User: A lysine on one of the target's helices reaches into the antibody and meets acidic side chains from both VH and VL. The target is a PIN domain-containing protein from Hyphomicrobiales, possibly just one domain of it, and the binder is an Fv.

Target sequence: MSADCFIDANVLLYARQIESTPKVERAIAWLRLLAKTQRGCINLQVLNEMTHVLLRKRKDMSASEVFEAIDQLRPLGTTPISEGTAMLARQLRLITAYSWWDCLLLASAIELKCRYFLSEDMHDGHAIEGLTIINPFLHTADKILA

Starting Fv: VH: EVQLVQSGAEVKKPGASVKVSCKASGYTFTAYFIYWVRQAPGQGLEWIGEIYPANDHKNFNEKFKSRATLTVDTSTSTAYLELSSLRSEDTAVYYCARYELDIYWGQGTLVTVSS VL: DIQMTQSPSSLSASVGDRVTITCKASQNVLMFVAWFQQKPGKAPKGLIRSASRLESGVPSRFSGSGSGTDFTLTISSLQPEDFATYYCQQNISTVDTFGQGTKVEIK

Folding the sequences together gives this model.
């Protein structure tokens, strides 16, 4: 009910990077706040994208360790992409310039009744069907607390 | 440099109230939670509650919820803990802390409750 | 409430020893565990945030690991100044909780 901020896989991947950079620290701070306020959500596509990236990039992690890490994120949400989600994504693709995969995430966030979508790669401030895109590296969490 | 400077020691009688201040400097006060934690003599750390200064959002340990009041004054970058209906078991050092990036603790405020 | 259980409650070790302290959460807390060091008569000092990230100025002999429910603080080569009590804390739920503490004594 209160989970209204959809989190793009890229933000979660930053939060897991070993290197400590300003973006890593900002992603961690956002994830902690969203978890602490019970406002963060994701879907199965986000989990699958993370799984793919971690298996390819984290040579220090076994597949079993990757799957354990993914399992810890499942409480944020595991909603699959349905045919209805894909149909909404087609409508979004007709009216935006976002990639097909981004349109699927946006459609899922809309169906989950999210008000916010955290993404580095999309247009900050773009409002689509009641969903506002926020770049977490340009804003602090007060964007969603007001 | 981030600093959290607390008010001085207090001696109170059972049934009274105490108000501890925590003045923050060196960072954007409204952008971070302020935690309140206490430690009774010889005991571990006990979380009391937290406040987000930008919008006054608060969470409390249920044990303290009916007696604790958390407030902020953003014009002075100061957070306050008020604990009412004091008992002898409330004797403790009270700390404020900031937690988001680096972690900072205030120096502590000893509150002694004795008849 | 999420309970944080530390083990052991106390230990004695010699200078140069590798010391390991564990902390178990009653529920999944992702990586959101912090470790604190407290010396007698002093305020706690942050050592590690987000399970494994060292605070500024903390010696590299300290490290943290874990995610989900099982977390570990390691001191790779114990020094005399590491005599202290160590606490873990989860900071992801609406109610934060501390472990009960682990007292480290130098032989």
């Amino acid at each position: 009910m209160s989970a209204d901020c959809f989190i793009d896989a890229n933000v979660l991947l930053y939060a897991r990077q070993i290197e400590s950079t300003p973006k890593v620290e900002r992603a961690i701070a956002w994830l902690r706040l969203l978890a602490k306020t019970q406002r963060g959500c994701i879907n199965l596509q986000v989990l699958n994208e993370m799984t793919h990236v971690l298996l390819r990039k984290r040579k220090d992690m076994s597949a079993s360790e990757v799957f354990e890490a993914i399992d810890q994120l499942r409480p944020l949400g595991t909603t699959p992409i349905s045919e209805g989600t894909a149909m909404l994504a087609r409508q979004l693709r007709l009216i935006t310039a976002y990639s097909w995969w981004d349109c699927l995430l946006l459609a899922s966030a809309i169906e989950l009744k999210c008000r916010y979508f955290l993404s580095e790669d999309m247009h900050d401030g773009h409002a689509i069907e009641g969903l506002t895109i926020i770049n977490p590296f340009l804003h602090t969490a007060d964007k969603i607390l007001a | 440099e981030v600093q959290l400077v607390q008010s001085g020691a207090e001696v109170k009688k059972p049934g009274a109230s105490v108000k501890v201040s925590c003045k923050a400097s060196g960072y954007t006060f409204t952008a971070y939670f302020i935690y309140w934690v206490r430690q009774a003599p010889g005991q571990g750390l006990e979380w009391i509650g937290e406040i987000y200064p930008a919008n006054d959002h608060k969470n409390f340990n249920e044990k303290f919820k009916s007696r604790a009041t958390l407030t902020v004054d953003t014009s002075t970058s100061t957070a306050y803990l008020e604990l009412s209906s004091l008992r002898s078991e409330d004797t403790a050092v009270y700390y404020c802390a900031r937690y988001e990036l680096d972690i900072y603790w205030g120096q502590g405020t000893l509150v002694t409750v004795s008849s | 409430d999420i309970q944080m259980t530390q083990s052991p409650s106390s230990l004695s070790a010699s200078v140069g020893d590798r010391v390991t302290i564990t902390c178990k959460a009653s529920q999944n807390v992702l990586m959101f565990v912090a470790w604190f060091q407290q010396k007698p008569g002093k305020a706690p000092k942050g050592l590690i945030r987000s399970a494994s990230r060292l605070e500024s100025g903390v010696p590299s002999r300290f490290s943290g690991s874990g995610s989900g429910t099982d977390f570990t603080l390691t001191i790779s080569s114990l020094q005399p100044e590491d005599f202290a009590t160590y606490y873990c804390q989860q900071n992801i739920s609406t109610v934060d909780t501390f472990g009960q503490g682990t007292k480290v004594e130098i032989k």

How should I read the designs?

Advisor: Every structure and binding outcome here is predicted from models of the complex, and none is measured. Numbering runs sequentially along each chain, so that lysine is target Lys36. Each design is compared with the parent sequence, the best one so far.

User: The first design changes VH phenylalanine 33 to tryptophan and VL serine 50 to glutamine. Phe33 rests on target Leu33, and Ser50 grazes target Ile28. What happens?

Advisor: Predicted affinity decreases. Trp33 reaches target Lys36 as well as Leu33, and Gln50 meets Ile28, but VL loses hydrogen bonds to the backbone of target Gln72 and Lys36. The added bulk may shift the Fv, so the parent sequence stays.

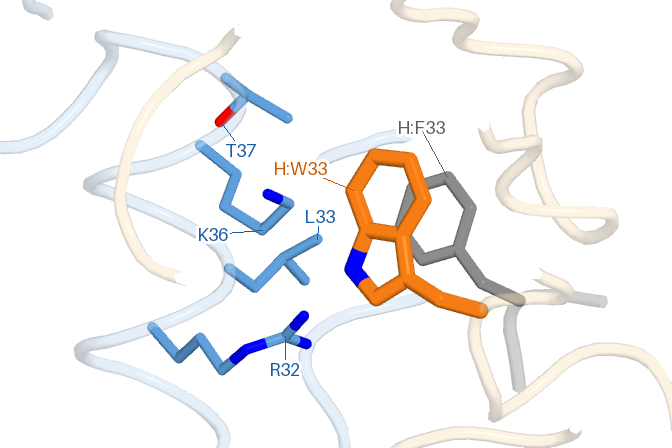
VH phenylalanine 33 to tryptophan near target Leu33 and Lys36, with the old side chain gray, the new one orange and target residues blue. These views use one predicted model apiece and draw its polar contacts as dashes; the discussion ignores those that don't recur across predictions.

User: What about VH tyrosine 99 to glutamate with VL valine 33 to leucine? Tyr99 lies against target Arg32, while Val33 has no steady contact.

Advisor: This is expected to be a weaker binder, and is set aside. Glu99 forms salt bridges with target Arg32 and Lys36, and Leu33 stays off the target. Both target residues already have acidic partners, so another may not repay the loss of the ring.

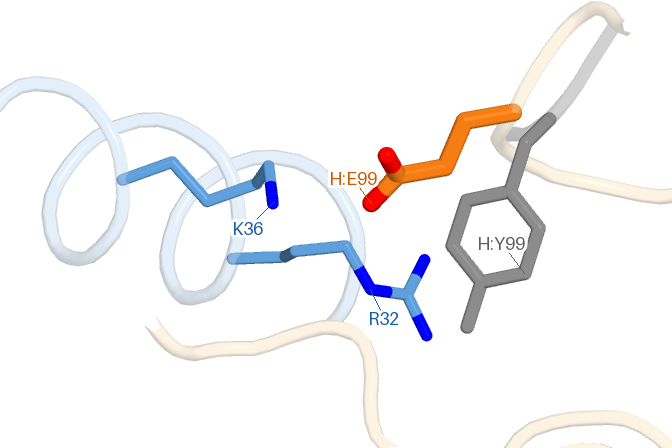
VH tyrosine 99 to glutamate, with target Arg32 and Lys36.

User: Next, VL leucine 30 to lysine and VL serine 93 to threonine. Leu30 touches target Gln72 and Leu73, and the Ser93 backbone hydrogen-bonds to target Lys36.

Advisor: The pair is predicted to be strongly deleterious, and neither is kept. The model cannot place this Fv reliably, so its contacts are unknown. A charge beside target Leu73 could be costly, as could a branched side chain in the loop holding Lys36.

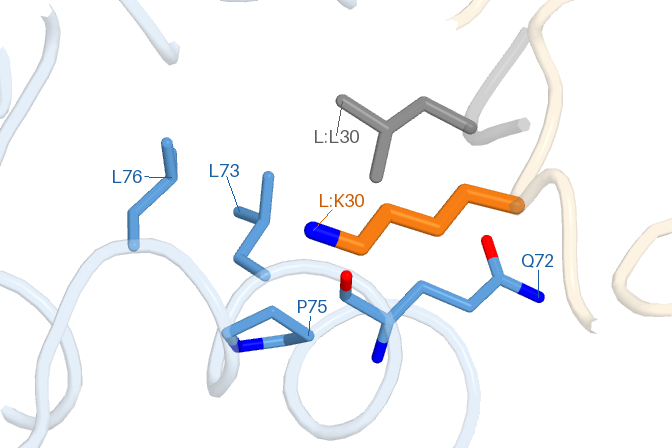
VL leucine 30 to lysine, with target Gln72, Leu73, Pro75 and Leu76.

User: And VL phenylalanine 32 to glutamate plus VL asparagine 91 to glutamine? Phe32 sits against target Ile28, Leu31 and Arg32, and Asn91 hydrogen-bonds to target Lys36.

Advisor: Predicted affinity falls sharply, with no dependable binding geometry, so the parent sequence stands. Putting a carboxylate against greasy side chains is a plausible cause, though the longer amide at 91 may contribute.

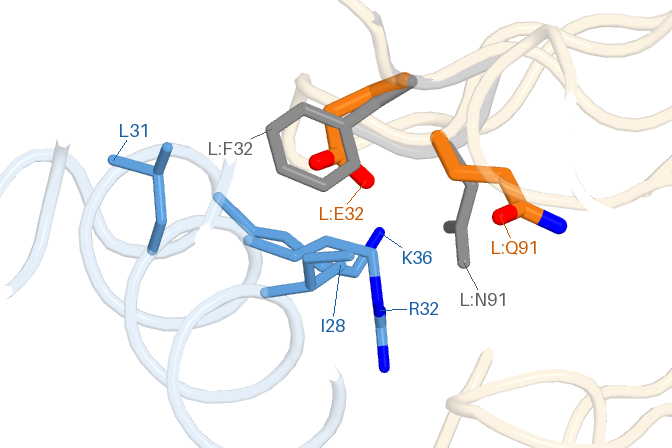
VL phenylalanine 32 to glutamate and asparagine 91 to glutamine, with target Ile28, Leu31, Arg32 and Lys36.

User: Suppose VH glutamate 100 goes to glutamine and VL asparagine 91 to glutamate. Glu100 has a salt bridge with target Arg32, and Asn91 has its bond to target Lys36.

Advisor: These substitutions are predicted to destabilize the complex severely and are dropped. No trustworthy arrangement emerges. Arg32 presumably misses its charged partner, and a new acid near Lys36 may crowd those already there.

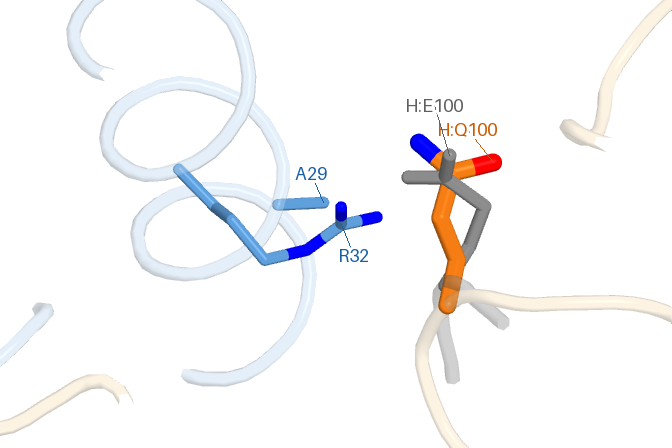
VH glutamate 100 to glutamine, with target Ala29 and Arg32.

User: How about VH glutamate 50 to aspartate and VL phenylalanine 32 to aspartate? Glu50 pairs with target Lys36, and Phe32 covers target Ile28, Leu31 and Arg32.

Advisor: A much weaker binder is expected, and the parent sequence is retained. The docking is too uncertain to read. The shorter acid may fall short of Lys36, while position 32 again offers charge to a largely nonpolar patch.

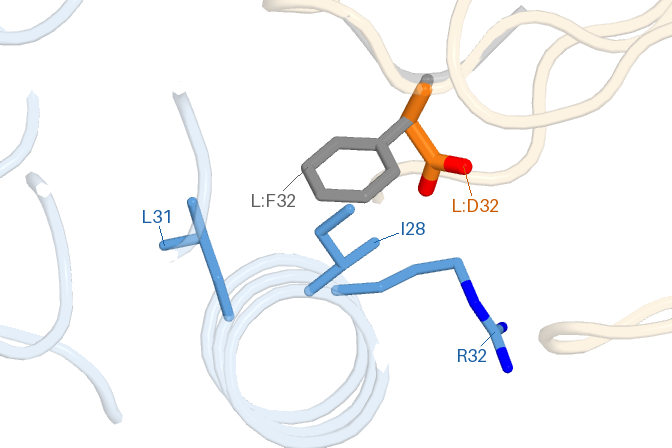
VL phenylalanine 32 to aspartate, with target Ile28, Leu31 and Arg32.

User: Now take VH phenylalanine 33 to tyrosine with VL isoleucine 92 to asparagine. Phe33 contacts target Leu33. Ile92 touches target Ala35 and shares a backbone hydrogen bond with target Lys36.

Advisor: Predicted affinity decreases greatly, so both are discarded. The model settles on no reliable placement. Each substitution adds polarity to a nonpolar contact, which may be the trouble, but their effects cannot be separated.

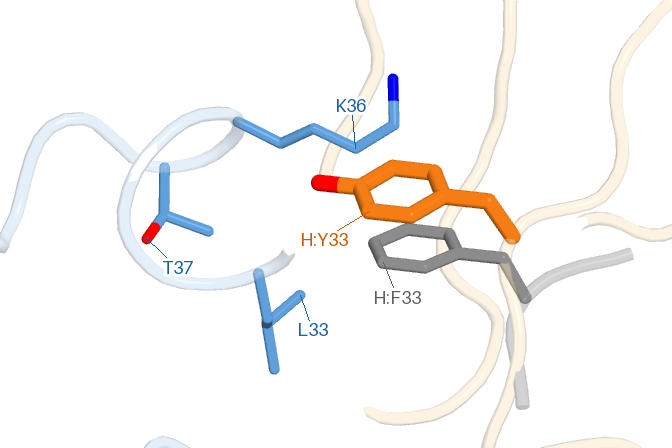
VH phenylalanine 33 to tyrosine, with target Leu33, Lys36 and Thr37.

User: What follows from VH alanine 31 to glycine and VL methionine 31 to phenylalanine? The alanine has no steady contact, and the methionine touches target Ala15 and Leu31.

Advisor: Predicted affinity increases, and this becomes the parent sequence. VL Phe31 holds both contacts and adds target Ile28, while VL Arg53 gains a hydrogen bond to the backbone of target Ala15. The ring probably fills this hydrophobic patch more fully. VH Gly31 makes no steady contact, though an indirect effect is possible.

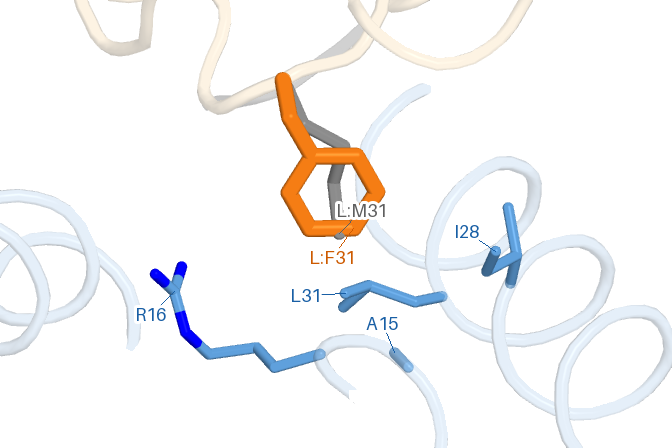
VL methionine 31 to phenylalanine, with target Ala15, Arg16, Ile28 and Leu31.

User: Then VH asparagine 55 to leucine and VH isoleucine 103 to histidine? Asn55 at this point only brushes target Leu145 and Ala146, and Ile103 is not steadily in contact.

Advisor: The combination is predicted to stabilize the complex, and both are carried forward. Leu55 nestles against Leu145 and Ala146, while His103 stays clear. VH Tyr52 trades target Leu145 for Leu33. A nonpolar side chain likely suits the target's nonpolar C-terminal end, although leucine is not tested alone.

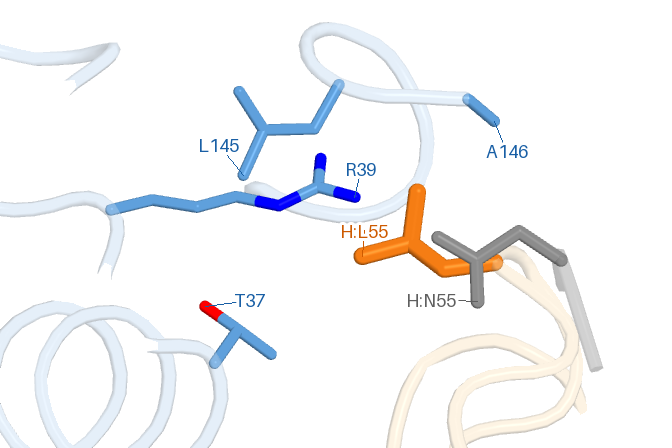
VH asparagine 55 to leucine, with target Thr37, Arg39, Leu145 and Ala146.

User: Consider VH glutamate 50 to valine with VH alanine 54 to arginine. Glu50 makes its salt bridge to target Lys36, and Ala54 touches target Asp142.

Advisor: That is predicted to be highly deleterious, so neither stays. Arg54 forms a salt bridge with Asp142 and reaches target Lys143 and Ala146, but Val50 loses hold of Lys36. Hydrogen bonds from VH Thr30, Tyr52 and Asn59 also disappear. The new ion pair apparently cannot replace the old one, or itself disturbs the loop.

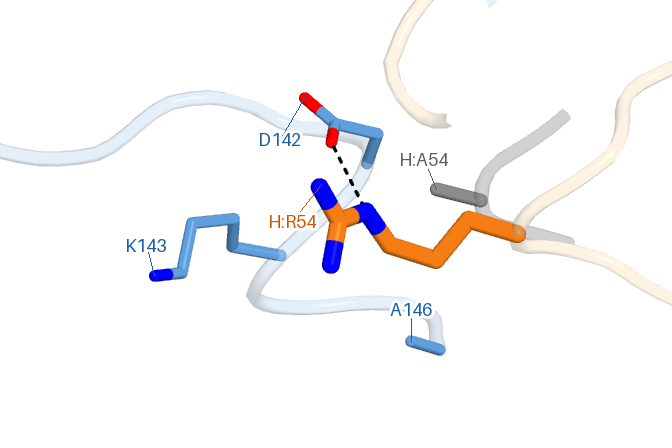
VH alanine 54 to arginine, with target Asp142, Lys143 and Ala146.

User: What of VH tyrosine 52 to methionine and VL leucine 30 to serine? Tyr52 touches target Leu33 and Asp142 and hydrogen-bonds to the latter's backbone. Leu30 meets target Gln72 and Leu73.

Advisor: Predicted affinity goes down, and the parent sequence holds. Met52 keeps both neighbors without the hydrogen bond. Ser30 bonds to target Arg16 and Gln72, but VL Phe32 slips off target Ile28 and Leu31. The new polar bonds may not make up for the lost packing.

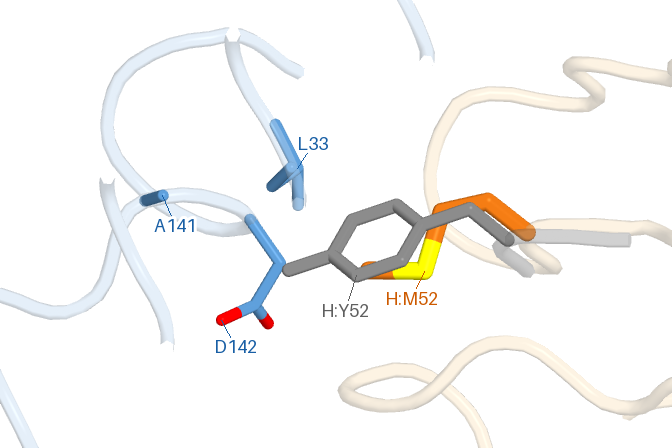
VH tyrosine 52 to methionine, with target Leu33, Ala141 and Asp142.

User: And VL leucine 30 to isoleucine with VL aspartate 96 to serine? Leu30 still contacts target Gln72 and Leu73, and Asp96 forms a salt bridge with target Lys36.

Advisor: This is expected to be a stronger binder and takes over as the parent sequence. Ile30 touches Gln72 alone, Ser96 only skims Lys36, and VL Asn91 regains a hydrogen bond to that lysine. The contacts do not clearly explain the gain. Perhaps, with VH Glu50 present, a second acid costs more to bury than it returns.

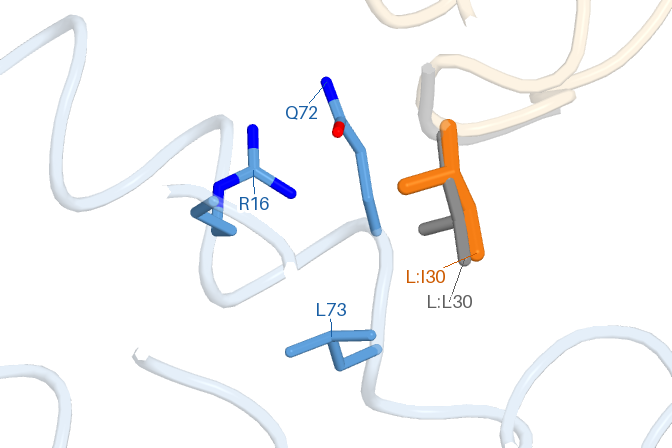
VL leucine 30 to isoleucine, with target Arg16, Gln72 and Leu73.

User: Next come VL asparagine 28 to serine and VL isoleucine 30 to tyrosine. Both old residues touch target Gln72, and Asn28 hydrogen-bonds to its backbone.

Advisor: The change is predicted to destabilize the complex and is not adopted. Tyr30 takes over the backbone bond and reaches target Leu73, while Ser28 hardly meets Gln72. VL Phe31 loses target Arg16 and VL Phe32 loses target Leu31, suggesting that the loop sits less snugly.

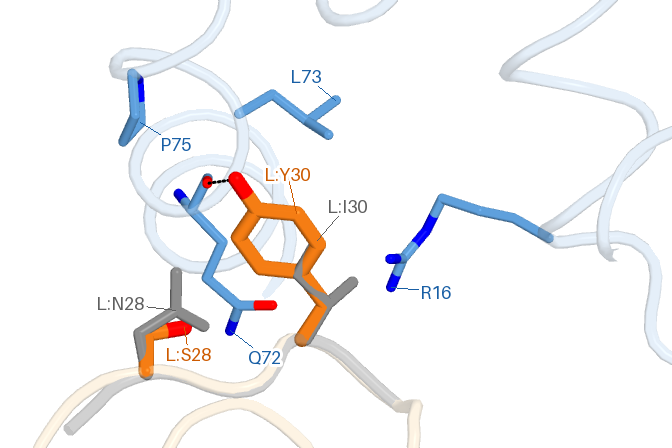
VL isoleucine 30 to tyrosine and asparagine 28 to serine, with target Arg16, Gln72, Leu73 and Pro75.

User: How does VH glycine 31 to alanine fare with VL phenylalanine 32 to proline? Gly31 grazes target Asp142, and Phe32 lies across target Ile28, Leu31 and Arg32.

Advisor: Predicted affinity drops steeply, leaving the parent sequence in place. Ala31 touches Asp142, but Pro32 keeps only a faint contact with Arg32, and VL Asn28 and Arg53 lose hydrogen bonds. Since the starting Fv accommodates that alanine, proline is the likelier cause, removing the aromatic ring and constraining the backbone.

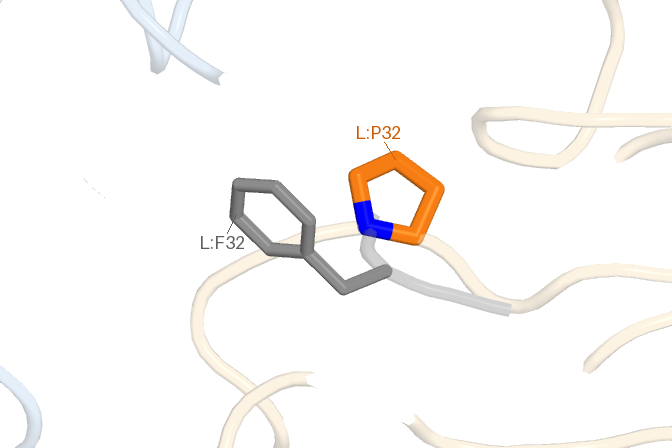
A close-up of VL phenylalanine 32 to proline.

User: What about VH tyrosine 52 to phenylalanine and VL isoleucine 92 to valine? Tyr52 contacts target Leu33 and Asp142, with its bond to the Asp142 backbone. Ile92 touches target Arg32 and Ala35.

Advisor: Together they are predicted to be neutral, and the parent sequence is kept. Phe52 retains both contacts without the hydrogen bond, and Val92 touches the target only lightly. Set beside the methionine design, this suggests that the ring at 52 matters more than its hydroxyl.

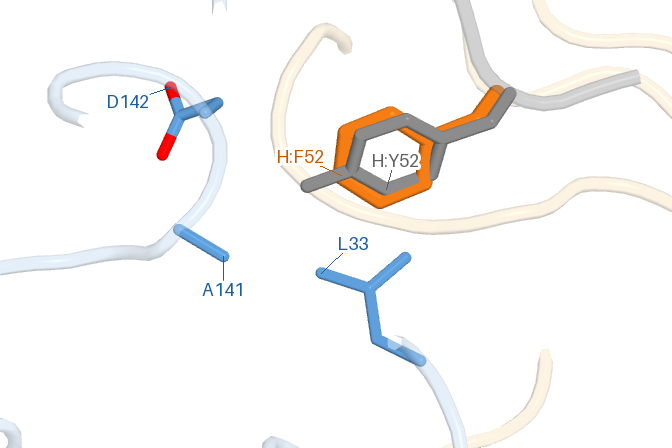
VH tyrosine 52 to phenylalanine, with target Leu33, Ala141 and Asp142.

User: And VH threonine 28 to arginine plus VH histidine 57 to threonine? Thr28 brushes target Asp142, and His57 rests against target Thr37.

Advisor: Predicted affinity is about unchanged, so neither is taken up. Arg28 gains a salt bridge to Asp142 and a hydrogen bond to target Thr140, but also approaches target Lys143, whose like charge may cancel the benefit. Thr57 keeps the Thr37 contact.

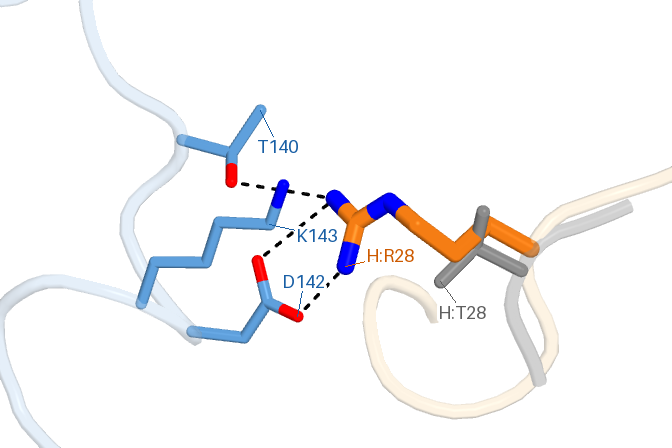
VH threonine 28 to arginine, with target Thr140, Asp142 and Lys143.

User: What happens with VH glycine 31 to proline and VH tyrosine 99 to phenylalanine? Gly31 is in slight contact with target Asp142, and Tyr99 leans on target Arg32.

Advisor: The effect is predicted to be neutral, and the parent sequence remains. Pro31 meets target Thr140, Phe99 loosens from Arg32, and VH Tyr52 leaves Asp142. Small gains and losses may balance.

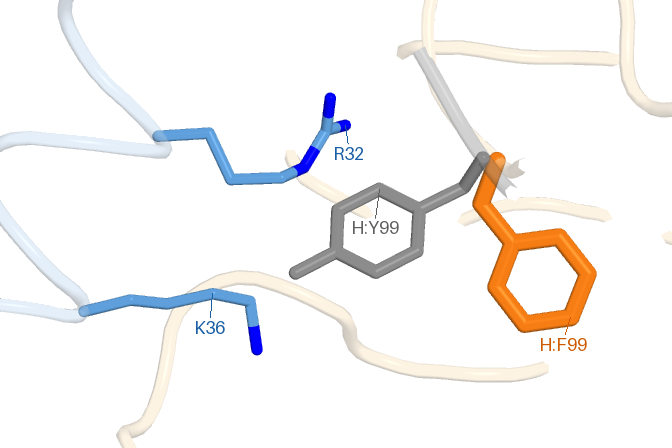
VH tyrosine 99 to phenylalanine, with target Arg32 and Lys36.

User: Which design comes out best overall?

Advisor: The best carries VH alanine 31 to glycine, asparagine 55 to leucine and isoleucine 103 to histidine, with VL leucine 30 to isoleucine, methionine 31 to phenylalanine and aspartate 96 to serine. It is expected to be a far stronger binder than the starting Fv, and its interface is modeled with confidence.

Final sequence: VH: EVQLVQSGAEVKKPGASVKVSCKASGYTFTGYFIYWVRQAPGQGLEWIGEIYPALDHKNFNEKFKSRATLTVDTSTSTAYLELSSLRSEDTAVYYCARYELDHYWGQGTLVTVSS VL: DIQMTQSPSSLSASVGDRVTITCKASQNVIFFVAWFQQKPGKAPKGLIRSASRLESGVPSRFSGSGSGTDFTLTISSLQPEDFATYYCQQNISTVSTFGQGTKVEIK

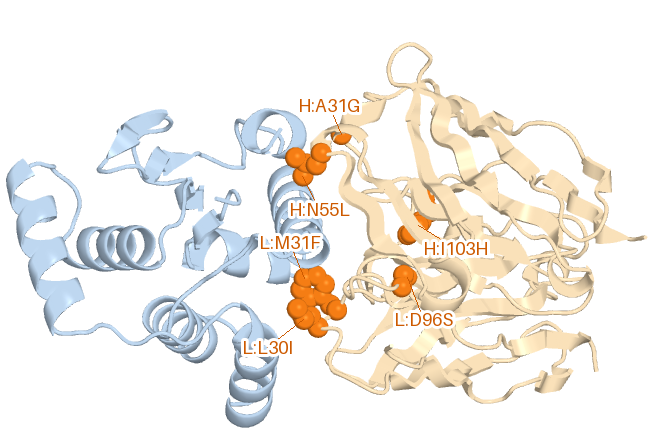
The whole final complex, with the target pale blue, the Fv pale orange and side chains that differ from the start as orange spheres.

User: So what does this target want from a binder?

Advisor: The predictions favor a few well-placed charges surrounded by nonpolar contacts, with the caution that every substitution comes paired with another. Target Lys36 takes a glutamate at VH 50 and hydrogen bonds from VL Asn91 and the Ser93 backbone, without needing an acid at VL 96. Target Arg32 pairs with VH Glu100, and target Glu25 with VL Arg49.

Phenylalanines at VL 31 and 32 suit the patch around target Ala15, Ile28 and Leu31. Target Leu33 is best served by VH Phe33 and an aromatic ring at VH 52. The models also favor leucine at VH 55 against target Leu145 and Ala146, and a medium aliphatic side chain at VL 30 beside target Gln72.

They argue against acids or proline at VL 32, larger or more polar rings at VH 33, and shortening or removing the acid at VH 50. Avoid chasing extra salt bridges at the expense of existing contacts, since none of the designs that add one is predicted to bind more strongly.